Student: The target is a STAS-like domain-containing protein from an unclassified Clostridium: MENEIKLFDVISSNNAETPTQGDLAYNEILPIIRDFLVKEKRFYINFENINNITTAFLNNSIGKLFFELDGKKLEELMAFRGFVNQSQVKTLRHSIANAISLSRVNYKKVSN

The starting binder is a nanobody: EVQLVESGGGLVQAGGSLRLSCVASGIGSSLNDMAWYRQPPGNERDWVATIFYGVISYADSVKGRFTVSRDNAKNTLYLQMNSLEPEDTATYYCWDVSKKIWGQGTLVTVSS

Predicted structure:
Amino acid sequence: MENEIKLFDVISSNNAETPTQGDLAYNEILPIIRDFLVKEKRFYINFENINNITTAFLNNSIGKLFFELDGKKLEELMAFRGFVNQSQVKTLRHSIANAISLSRVNYKKVSN
Amino acid sequence: EVQLVESGGGLVQAGGSLRLSCVASGIGSSLNDMAWYRQPPGNERDWVATIFYGVISYADSVKGRFTVSRDNAKNTLYLQMNSLEPEDTATYYCWDVSKKIWGQGTLVTVSS
């Protein structure tokens, strides 16, 4: 059995564009990903058939995982596949970098 | 502090193979957003390959000959170089894209 989440199956759309879509995707994938982390299983989030991706969607779907789950385990176990171009990869890179930075600052600093 | 140490360089004949290693150490080190660069003698550093959470991209000049892989247990990034050509002669560096940290480099010399 392959440990994979097909984003197209989660959002039923070729376009991953809005914060609302992101929140809905997050709610669907969070319990699945939590289970992978508890079992220490590597997994993929597959972006095949997704033509348009925005930072707003990614922040609310993938980025939010770093605020709720163990970020170290996410970095060790989570992987991606199925992007159609490097622009999508760069957009995800920015979202993850921002999420990691903000989750560490807010948690660690306690307001400064 | 994250530190990157490359190894595995050396002298090899054209057509040969070599595997480079980049070991990451230090608090917060991860191999999720990394790149290989190379600096031919007397030239600037050229991009070779990038890995981002399992998504791997290659420069056209090395596609099909070079393979990036990662061993999370050893916190090590690899560059498998096959079908080496004299033009591949360079100092090879790993680069942490998110933390903007270079390794020391390892020299690869490909003789004709």
């Amino acid at each position: 059995m392959e440990n994979e989440i097909k984003l197209f199956d989660v959002i039923s759309s070729n376009n991953a564009e809005t914060p609302t879509q992101g929140d809905l995707a997050y709610n669907e994938i969070l319990p699945i990903i939590r289970d992978f982390l508890v079992k220490e299983k590597r997994f993929y989030i597959n972006f095949e058939n997704i033509n348009n991706i925005t930072t707003a969607f990614l922040n609310n779907s993938i980025g939010k995982l770093f605020f709720e789950l163990d970020g170290k385990k996410l970095e060790e176990l989570m992987a991606f596949r199925g992007f159609v171009n490097q622009s999508q990869v760069k957009t995800l890179r920015h979202s993850i970098a921002n999420a990691i930075s903000l989750s560490r600052v807010n948690y660690k600093k306690v307001s400064n | 502090e994250v530190q990157l140490v490359e190894s595995g360089g050396g002298l090899v004949q054209a057509g040969g193979s070599l595997r480079l290693s980049c070991v990451a150490s230090g608090i917060g080190s991860s191999l999720n957003d990394m790149a290989w660069y190379r600096q031919p003698p007397g030239n600037e550093r050229d991009w070779v390959a990038t890995i981002f959470y399992g998504v791997i991209s290659y420069a056209d000049s090395v596609k099909g000959r070079f393979t990036v892989s990662r061993d999370n247990a050893k916190n090590t990034l690899y560059l498998q170089m096959n079908s080496l050509e004299p033009e591949d002669t360079a100092t090879y560096y790993c680069w942490d894209v998110s933390k903007k940290i270079w390794g020391q480099g390892t020299l690869v010399t490909v003789s004709s």

How does it sit on the target?

Tutor: All structures and outcomes here are computer predictions, not measurements. Numbering runs sequentially along each chain, without an antibody scheme.

The binder's CDR2 loop makes most of the contact. Its F52 lies against target V89, L92, R93 and I96, its Y53 and V55 meet the patch around target F80, and its S57 hydrogen-bonds to target Q86. In CDR1, N32 hydrogen-bonds to the backbone of target E75, and D33 forms a salt bridge with target R93. Framework R70 sits near a like charge, target R42.

Student: What happens with D33->T and Y53->M? Binder D33 pairs with target R93, while Y53 touches target E75, F80 and I96 and shares a backbone hydrogen bond with F80.

Tutor: This variant is predicted to bind far more weakly than its parent, meaning the best design so far. It has no reliable pose from which to read contacts. Losing the salt bridge, the aromatic ring or both could be responsible.

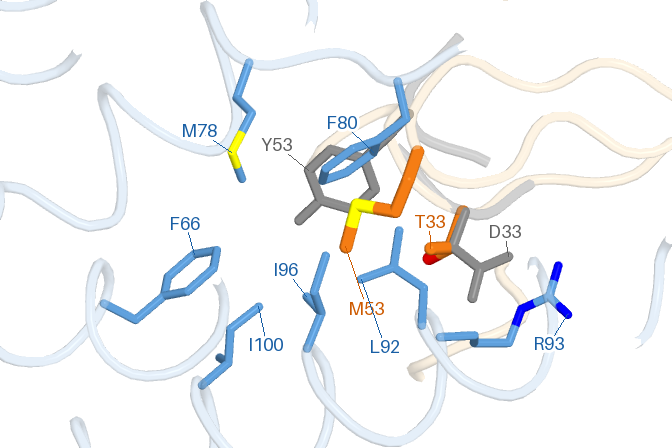
Y53->M and D33->T overlaid on the parent's pose, with old side chains gray, new ones orange and target residues, including F80 and R93, blue. The close-ups each come from a single predicted structure, whose polar contacts are dashed; a bond that most other predictions lack is treated as absent in the text.

Student: How about T50->Y, Y53->F and V55->A in CDR2? T50 grazes target R93, Y53 has the contacts just described, and V55 rests on target F80 and F83.

Tutor: Together they are predicted to strengthen binding, and this variant becomes the parent. Binder Y50 reaches target V89 and hydrogen-bonds to R93. Binder F53 keeps the backbone bond and its contacts with target E75 and F80, trading I96 for I100, while binder A55 meets target F83 and V89. Binder S57 still touches target Q86 but loses its hydrogen bond. The tyrosine's longer reach plausibly helps, though no mutation is isolated.

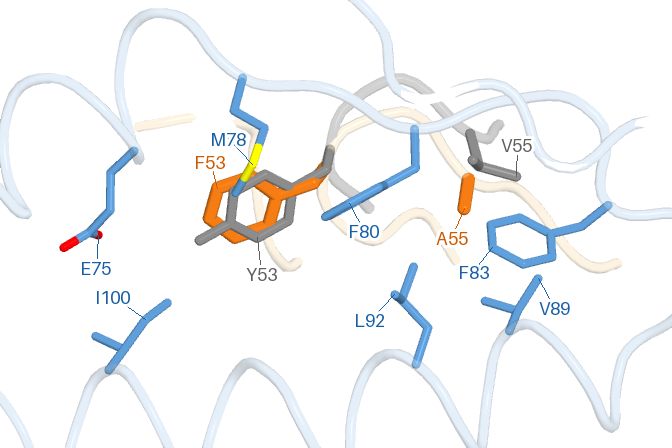
Y53->F and V55->A beside target E75, F80, F83, V89 and I100.

Student: What about Y50->R with F52->L? Binder Y50 contacts target V89 and R93, and binder F52 now lies against target L92, R93, I96 and A97.

Tutor: The calculation strongly disfavors the pair and finds no dependable pose. Arginine might be repelled by target R93, and leucine may cover the helix less fully than a flat ring.

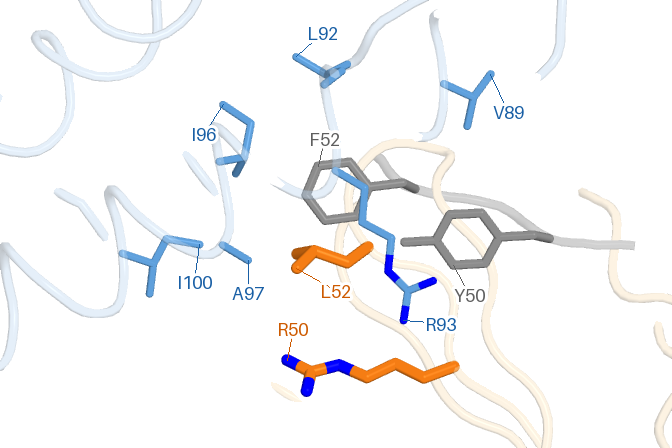
F52->L and Y50->R near target V89, L92, R93 and I96.

Student: And F52->R, F53->L and A55->I? Binder F52 covers that helix, F53 meets target E75, F80 and I100, and A55 touches target F83 and V89.

Tutor: This variant scores far below the parent, and its placement is uncertain. It removes both rings, brings a positive charge toward target R93 and enlarges a small side chain, any of which could spoil the fit.

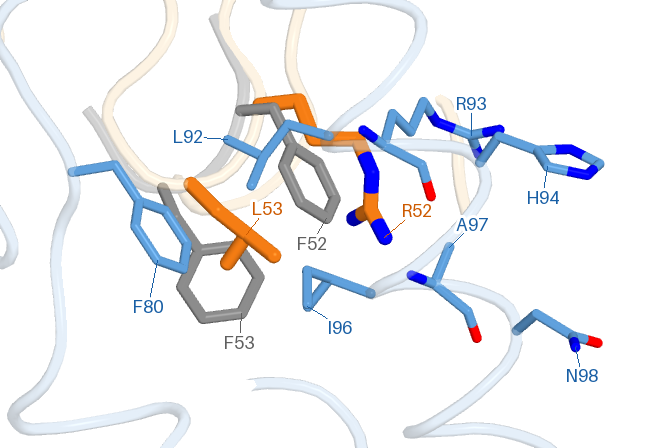
F52->R and F53->L on the parent's pose, with target F80, L92, R93 and I96.

Student: Suppose the mutations are D33->W, F53->K and A55->M. The old residues contact target R93, the F80 patch, and F83 and V89, respectively.

Tutor: They are predicted to diminish binding sharply, leaving no trustworthy pose. The salt bridge cannot survive, and lysine probably suits the largely nonpolar patch poorly. Methionine's share is unknown.

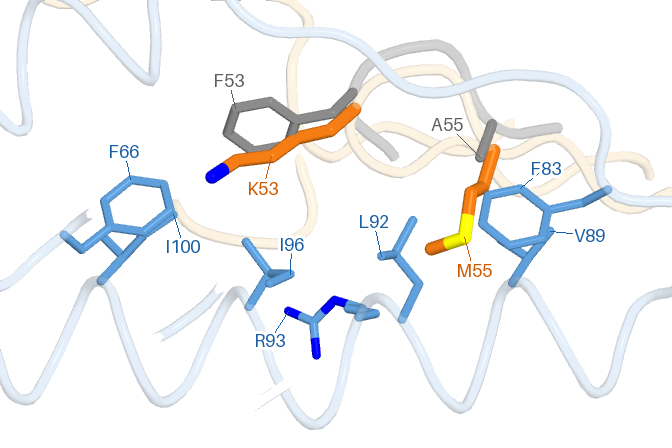
A55->M and F53->K on the parent's pose, near target F83, V89, I96 and I100.

Student: What do F52->N and V97->I do? Binder F52 sits on the target helix, while V97, in CDR3, only brushes target R93.

Tutor: Binding is predicted to weaken greatly, and no convincing complex emerges. I suspect the small, polar asparagine cannot replace a ring against target L92 and I96, although the isoleucine may contribute.

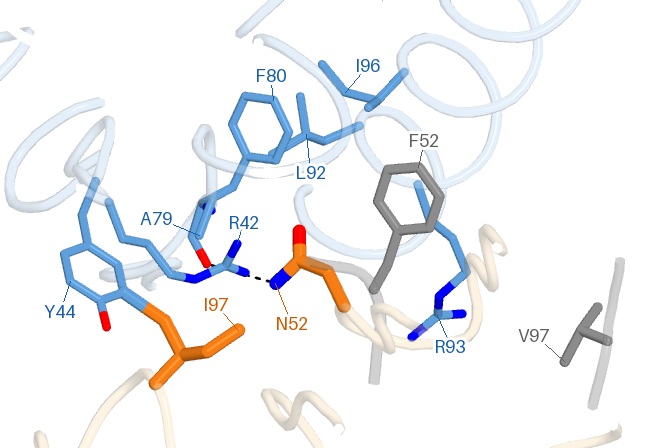
F52->N and V97->I, with target F80, L92, R93 and I96.

Student: And F52->W with G54->R? Binder F52 has those same helix contacts, and G54, in CDR2, skims target F80.

Tutor: The pair scores far below the parent, without a settled pose. Tryptophan may be too bulky despite being aromatic, or the new arginine may be repelled by nearby target R42.

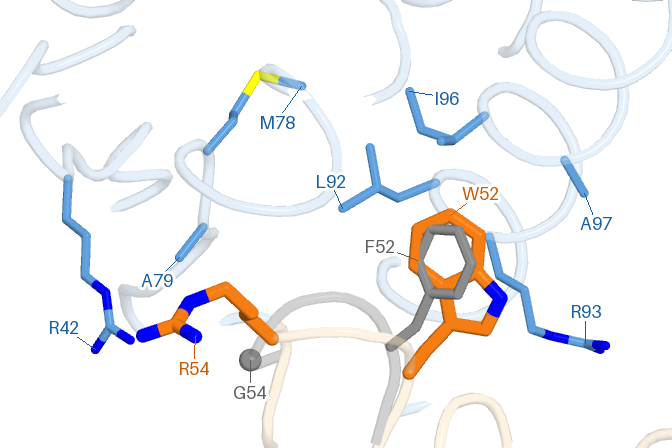
F52->W and G54->R near target R42, A79, R93 and I96.

Student: How do A55->T and S57->T fare? Binder A55 rests on target F83 and V89, and binder S57 on target Q86 and V89.

Tutor: They are strongly disfavored by the calculation, with no reliable contacts to explain why. Threonine branches close to the backbone and could crowd a snug site, but this variant cannot tell us at which position.

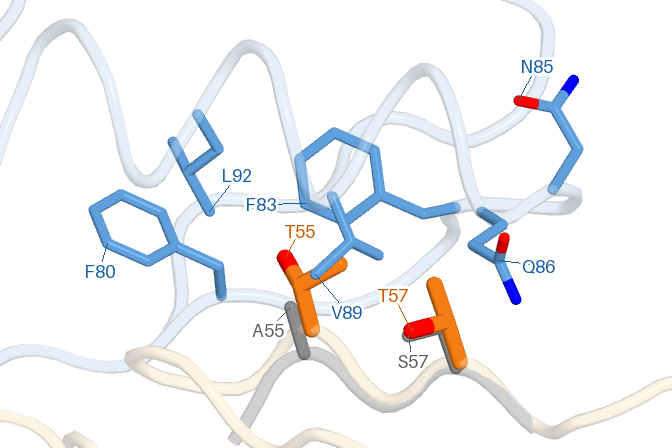
A55->T and S57->T on the parent's pose, beside target F83, Q86 and V89.

Student: What about N32->D and Y58->N? Binder N32 bonds to the backbone of target E75, and Y58, in CDR2, lightly touches target Q86.

Tutor: Predicted binding is essentially unchanged, so the parent stays. Binder D32 loses the hydrogen bond and sits near the like charge of target E75, while binder N58 makes no lasting contact. Those changes look unfavorable, so the contacts don't explain the tie.

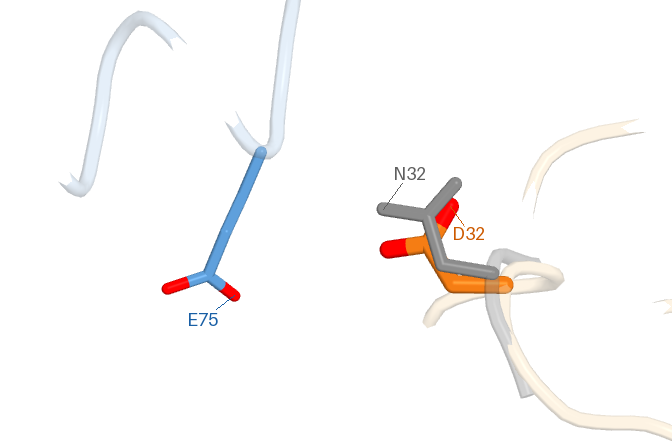
N32->D next to target E75.

Student: Take F52->Q and V97->A. Binder F52 covers target L92, R93, I96 and A97, whereas binder V97 hardly reaches R93.

Tutor: This variant is predicted to bind much more weakly and cannot be placed with confidence. As with asparagine, a polar amide probably replaces the ring poorly, though again a second mutation clouds the inference.

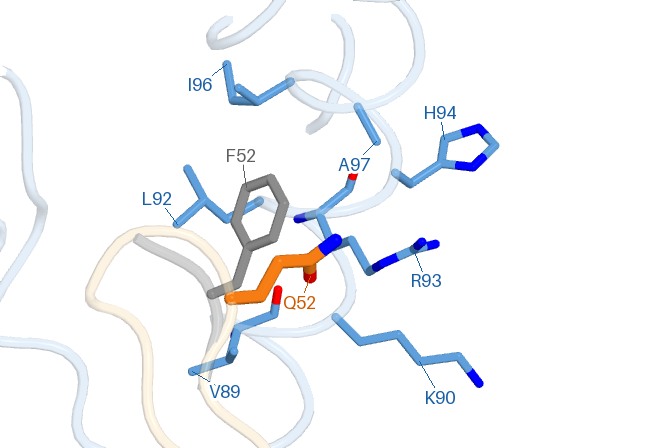
F52->Q on the parent's pose, against target L92, R93, I96 and A97.

Student: And D33->A with F53->Y? Binder D33 bridges to target R93, and binder F53 contacts target E75, F80 and I100.

Tutor: The variant scores far below the parent, with its pose unresolved. Tyrosine was accommodated at this position in the starting design, so the lost salt bridge is the likelier cause, although the hydroxyl may fit this parent less well.

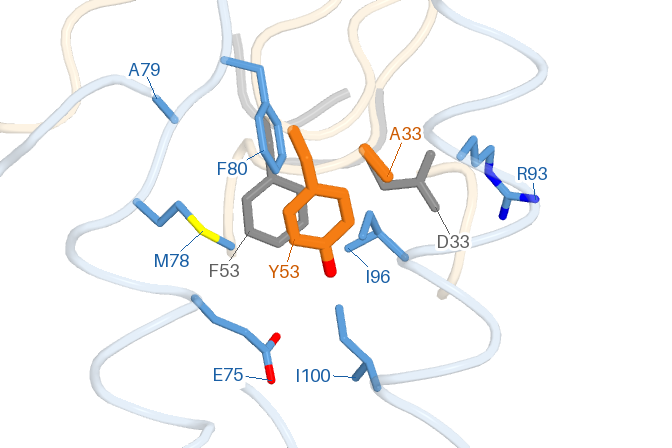
F53->Y and D33->A on the parent's pose, near target E75, F80, R93 and I100.

Student: What of F52->L, F53->Y and Y58->W? The two phenylalanines cover the target's helix and F80 patch, and binder Y58 grazes target Q86.

Tutor: The combination is predicted to weaken binding greatly and yields no dependable pose. Every variant replacing binder F52 has fared badly, which suggests that this ring matters, even though it has never changed alone.

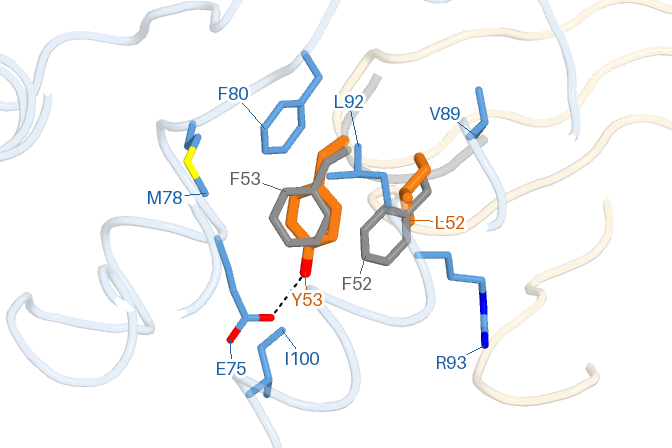
F53->Y and F52->L beside target E75, F80, L92 and R93.

Student: How about I56->E in CDR2 and S98->W in CDR3? I56 just brushes target V89, and S98 has no consistent target contact.

Tutor: The pair is predicted to boost binding and is carried forward as the parent. Binder W98 lies against target A97, I100 and S101, while binder E56 only skims target Q86 and V89. A few contacts lapse, including binder F52 with target A97. The broad indole probably helps by covering more of the helix, but a contribution from the glutamate cannot be excluded.

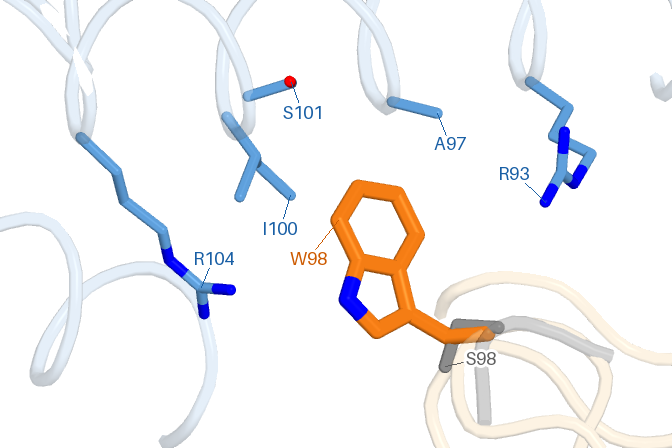
S98->W alongside target A97, I100, S101 and R104.

Student: What follows from S57->R and W98->F? Binder S57 touches target Q86, and binder W98 covers target A97, I100 and S101.

Tutor: The calculation heavily disfavors this variant and gives it no clear pose. The smaller ring may cover too little, or the long, positive arginine may fit poorly beside a helix bearing target K90 and R93.

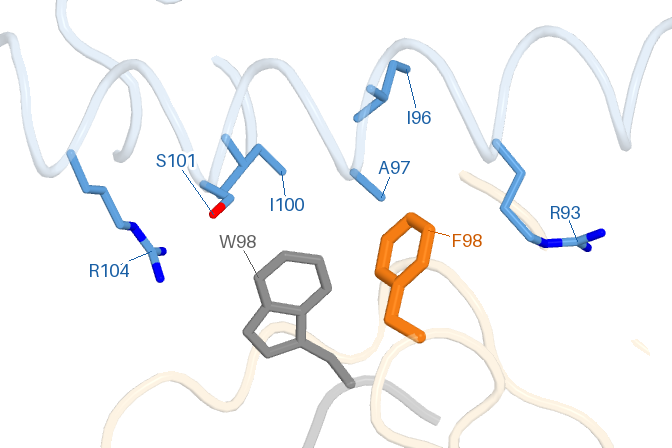
W98->F near target I96, A97, I100 and S101.

Student: And D33->T with G54->I? Binder D33 pairs with target R93, while binder G54 scarcely meets target F80.

Tutor: Predicted binding is far weaker, and the placement is unreliable. Loss of the salt bridge is again a suspect, and a branched, nonpolar residue may also be awkward where the loop had glycine.

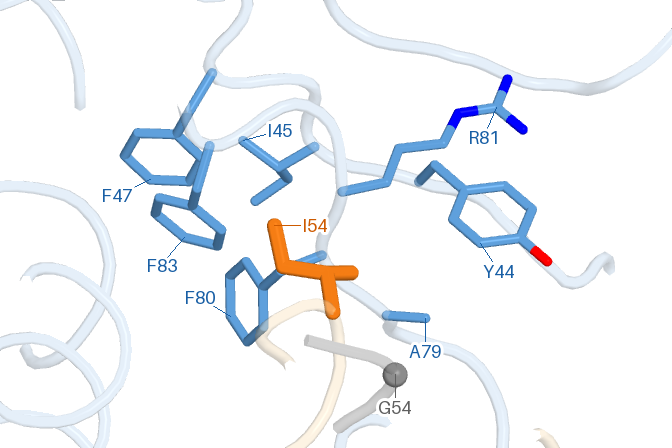
G54->I on the parent's pose, near target Y44, A79 and F80.

Student: What about G54->D and S57->T? Binder G54 has that marginal contact with target F80, and binder S57 rests on target Q86.

Tutor: This variant is predicted to bind more tightly and becomes the parent. Binder D54 forms a salt bridge with target R42, hydrogen-bonds to Y44 and lies against Y44 and A79. Binder T57 touches target Q86 and V89, and framework R70 is again near target R42.

Charge pairing plausibly explains why aspartate suits a site where the arginine and isoleucine variants fared poorly, though threonine may share the credit. Its acceptance here also points toward A55->T as the problem in the earlier double-threonine variant.

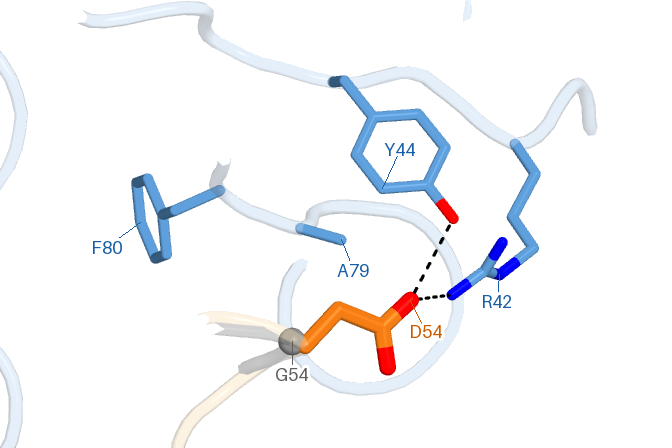
G54->D among target R42, Y44, A79 and F80.

Student: And Y50->T with T57->D? Binder Y50 touches target V89 and hydrogen-bonds to R93, and binder T57 contacts target Q86 and V89.

Tutor: The variant scores below the parent and is not kept. Binder T50 touches target R93, and binder D57 meets target Q86 and gains a salt bridge with K90. However, the pose shifts: binder F52 leaves target I96 and picks up F83 and V89, while binder F53 loses target E75 and the backbone bond to F80. The new charge pair apparently cannot make up for those losses and the missing tyrosine.

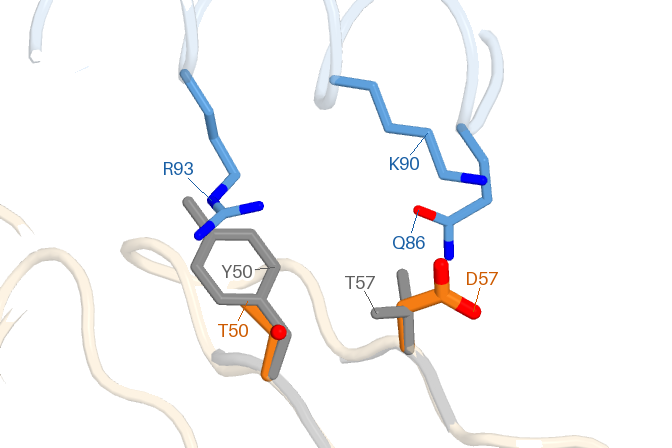
T57->D and Y50->T near target Q86, K90 and R93, with the parent overlaid on the new pose.

Student: Which design is best overall?

Tutor: The one carrying T50->Y, Y53->F, G54->D, V55->A, I56->E, S57->T and S98->W. It is predicted to bind far more tightly than the start, with a confidently modelled interface.

Its sequence is: EVQLVESGGGLVQAGGSLRLSCVASGIGSSLNDMAWYRQPPGNERDWVAYIFFDAETYADSVKGRFTVSRDNAKNTLYLQMNSLEPEDTATYYCWDVWKKIWGQGTLVTVSS

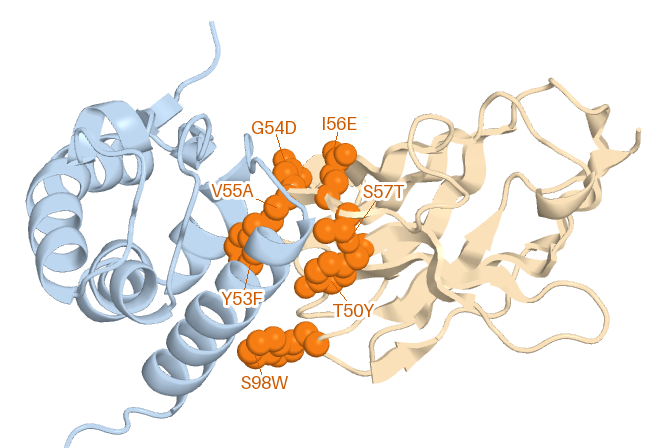
The final complex, with the target pale blue, the binder pale orange and side chains that differ from the start as orange spheres.

Student: So what does this target want from a binder?

Tutor: The predictions favor an aromatic core flanked by acidic residues. Along the target helix, binder Y50 meets V89 and R93, binder F52 covers L92, R93 and I96, and binder W98 reaches A97 and I100. Binder F53 adds a ring and a backbone hydrogen bond at target F80. Around these, binder D33 and D54 pair with target R93 and R42, respectively. Compact side chains complete the fit, with binder A55 against target F83 and V89, and binder T57 against target Q86 and V89. Binder positions 32 and 58 appear more tolerant.

The calculation disfavors variants that replace binder F52, remove the charge of D33, shrink Y50 or W98, take the ring from position 53 or enlarge A55. It also disfavors those adding positive charge at binder positions 50, 52, 53, 54 or 57. Because the mutations come in groups, each of these preferences is an inference from the overall pattern.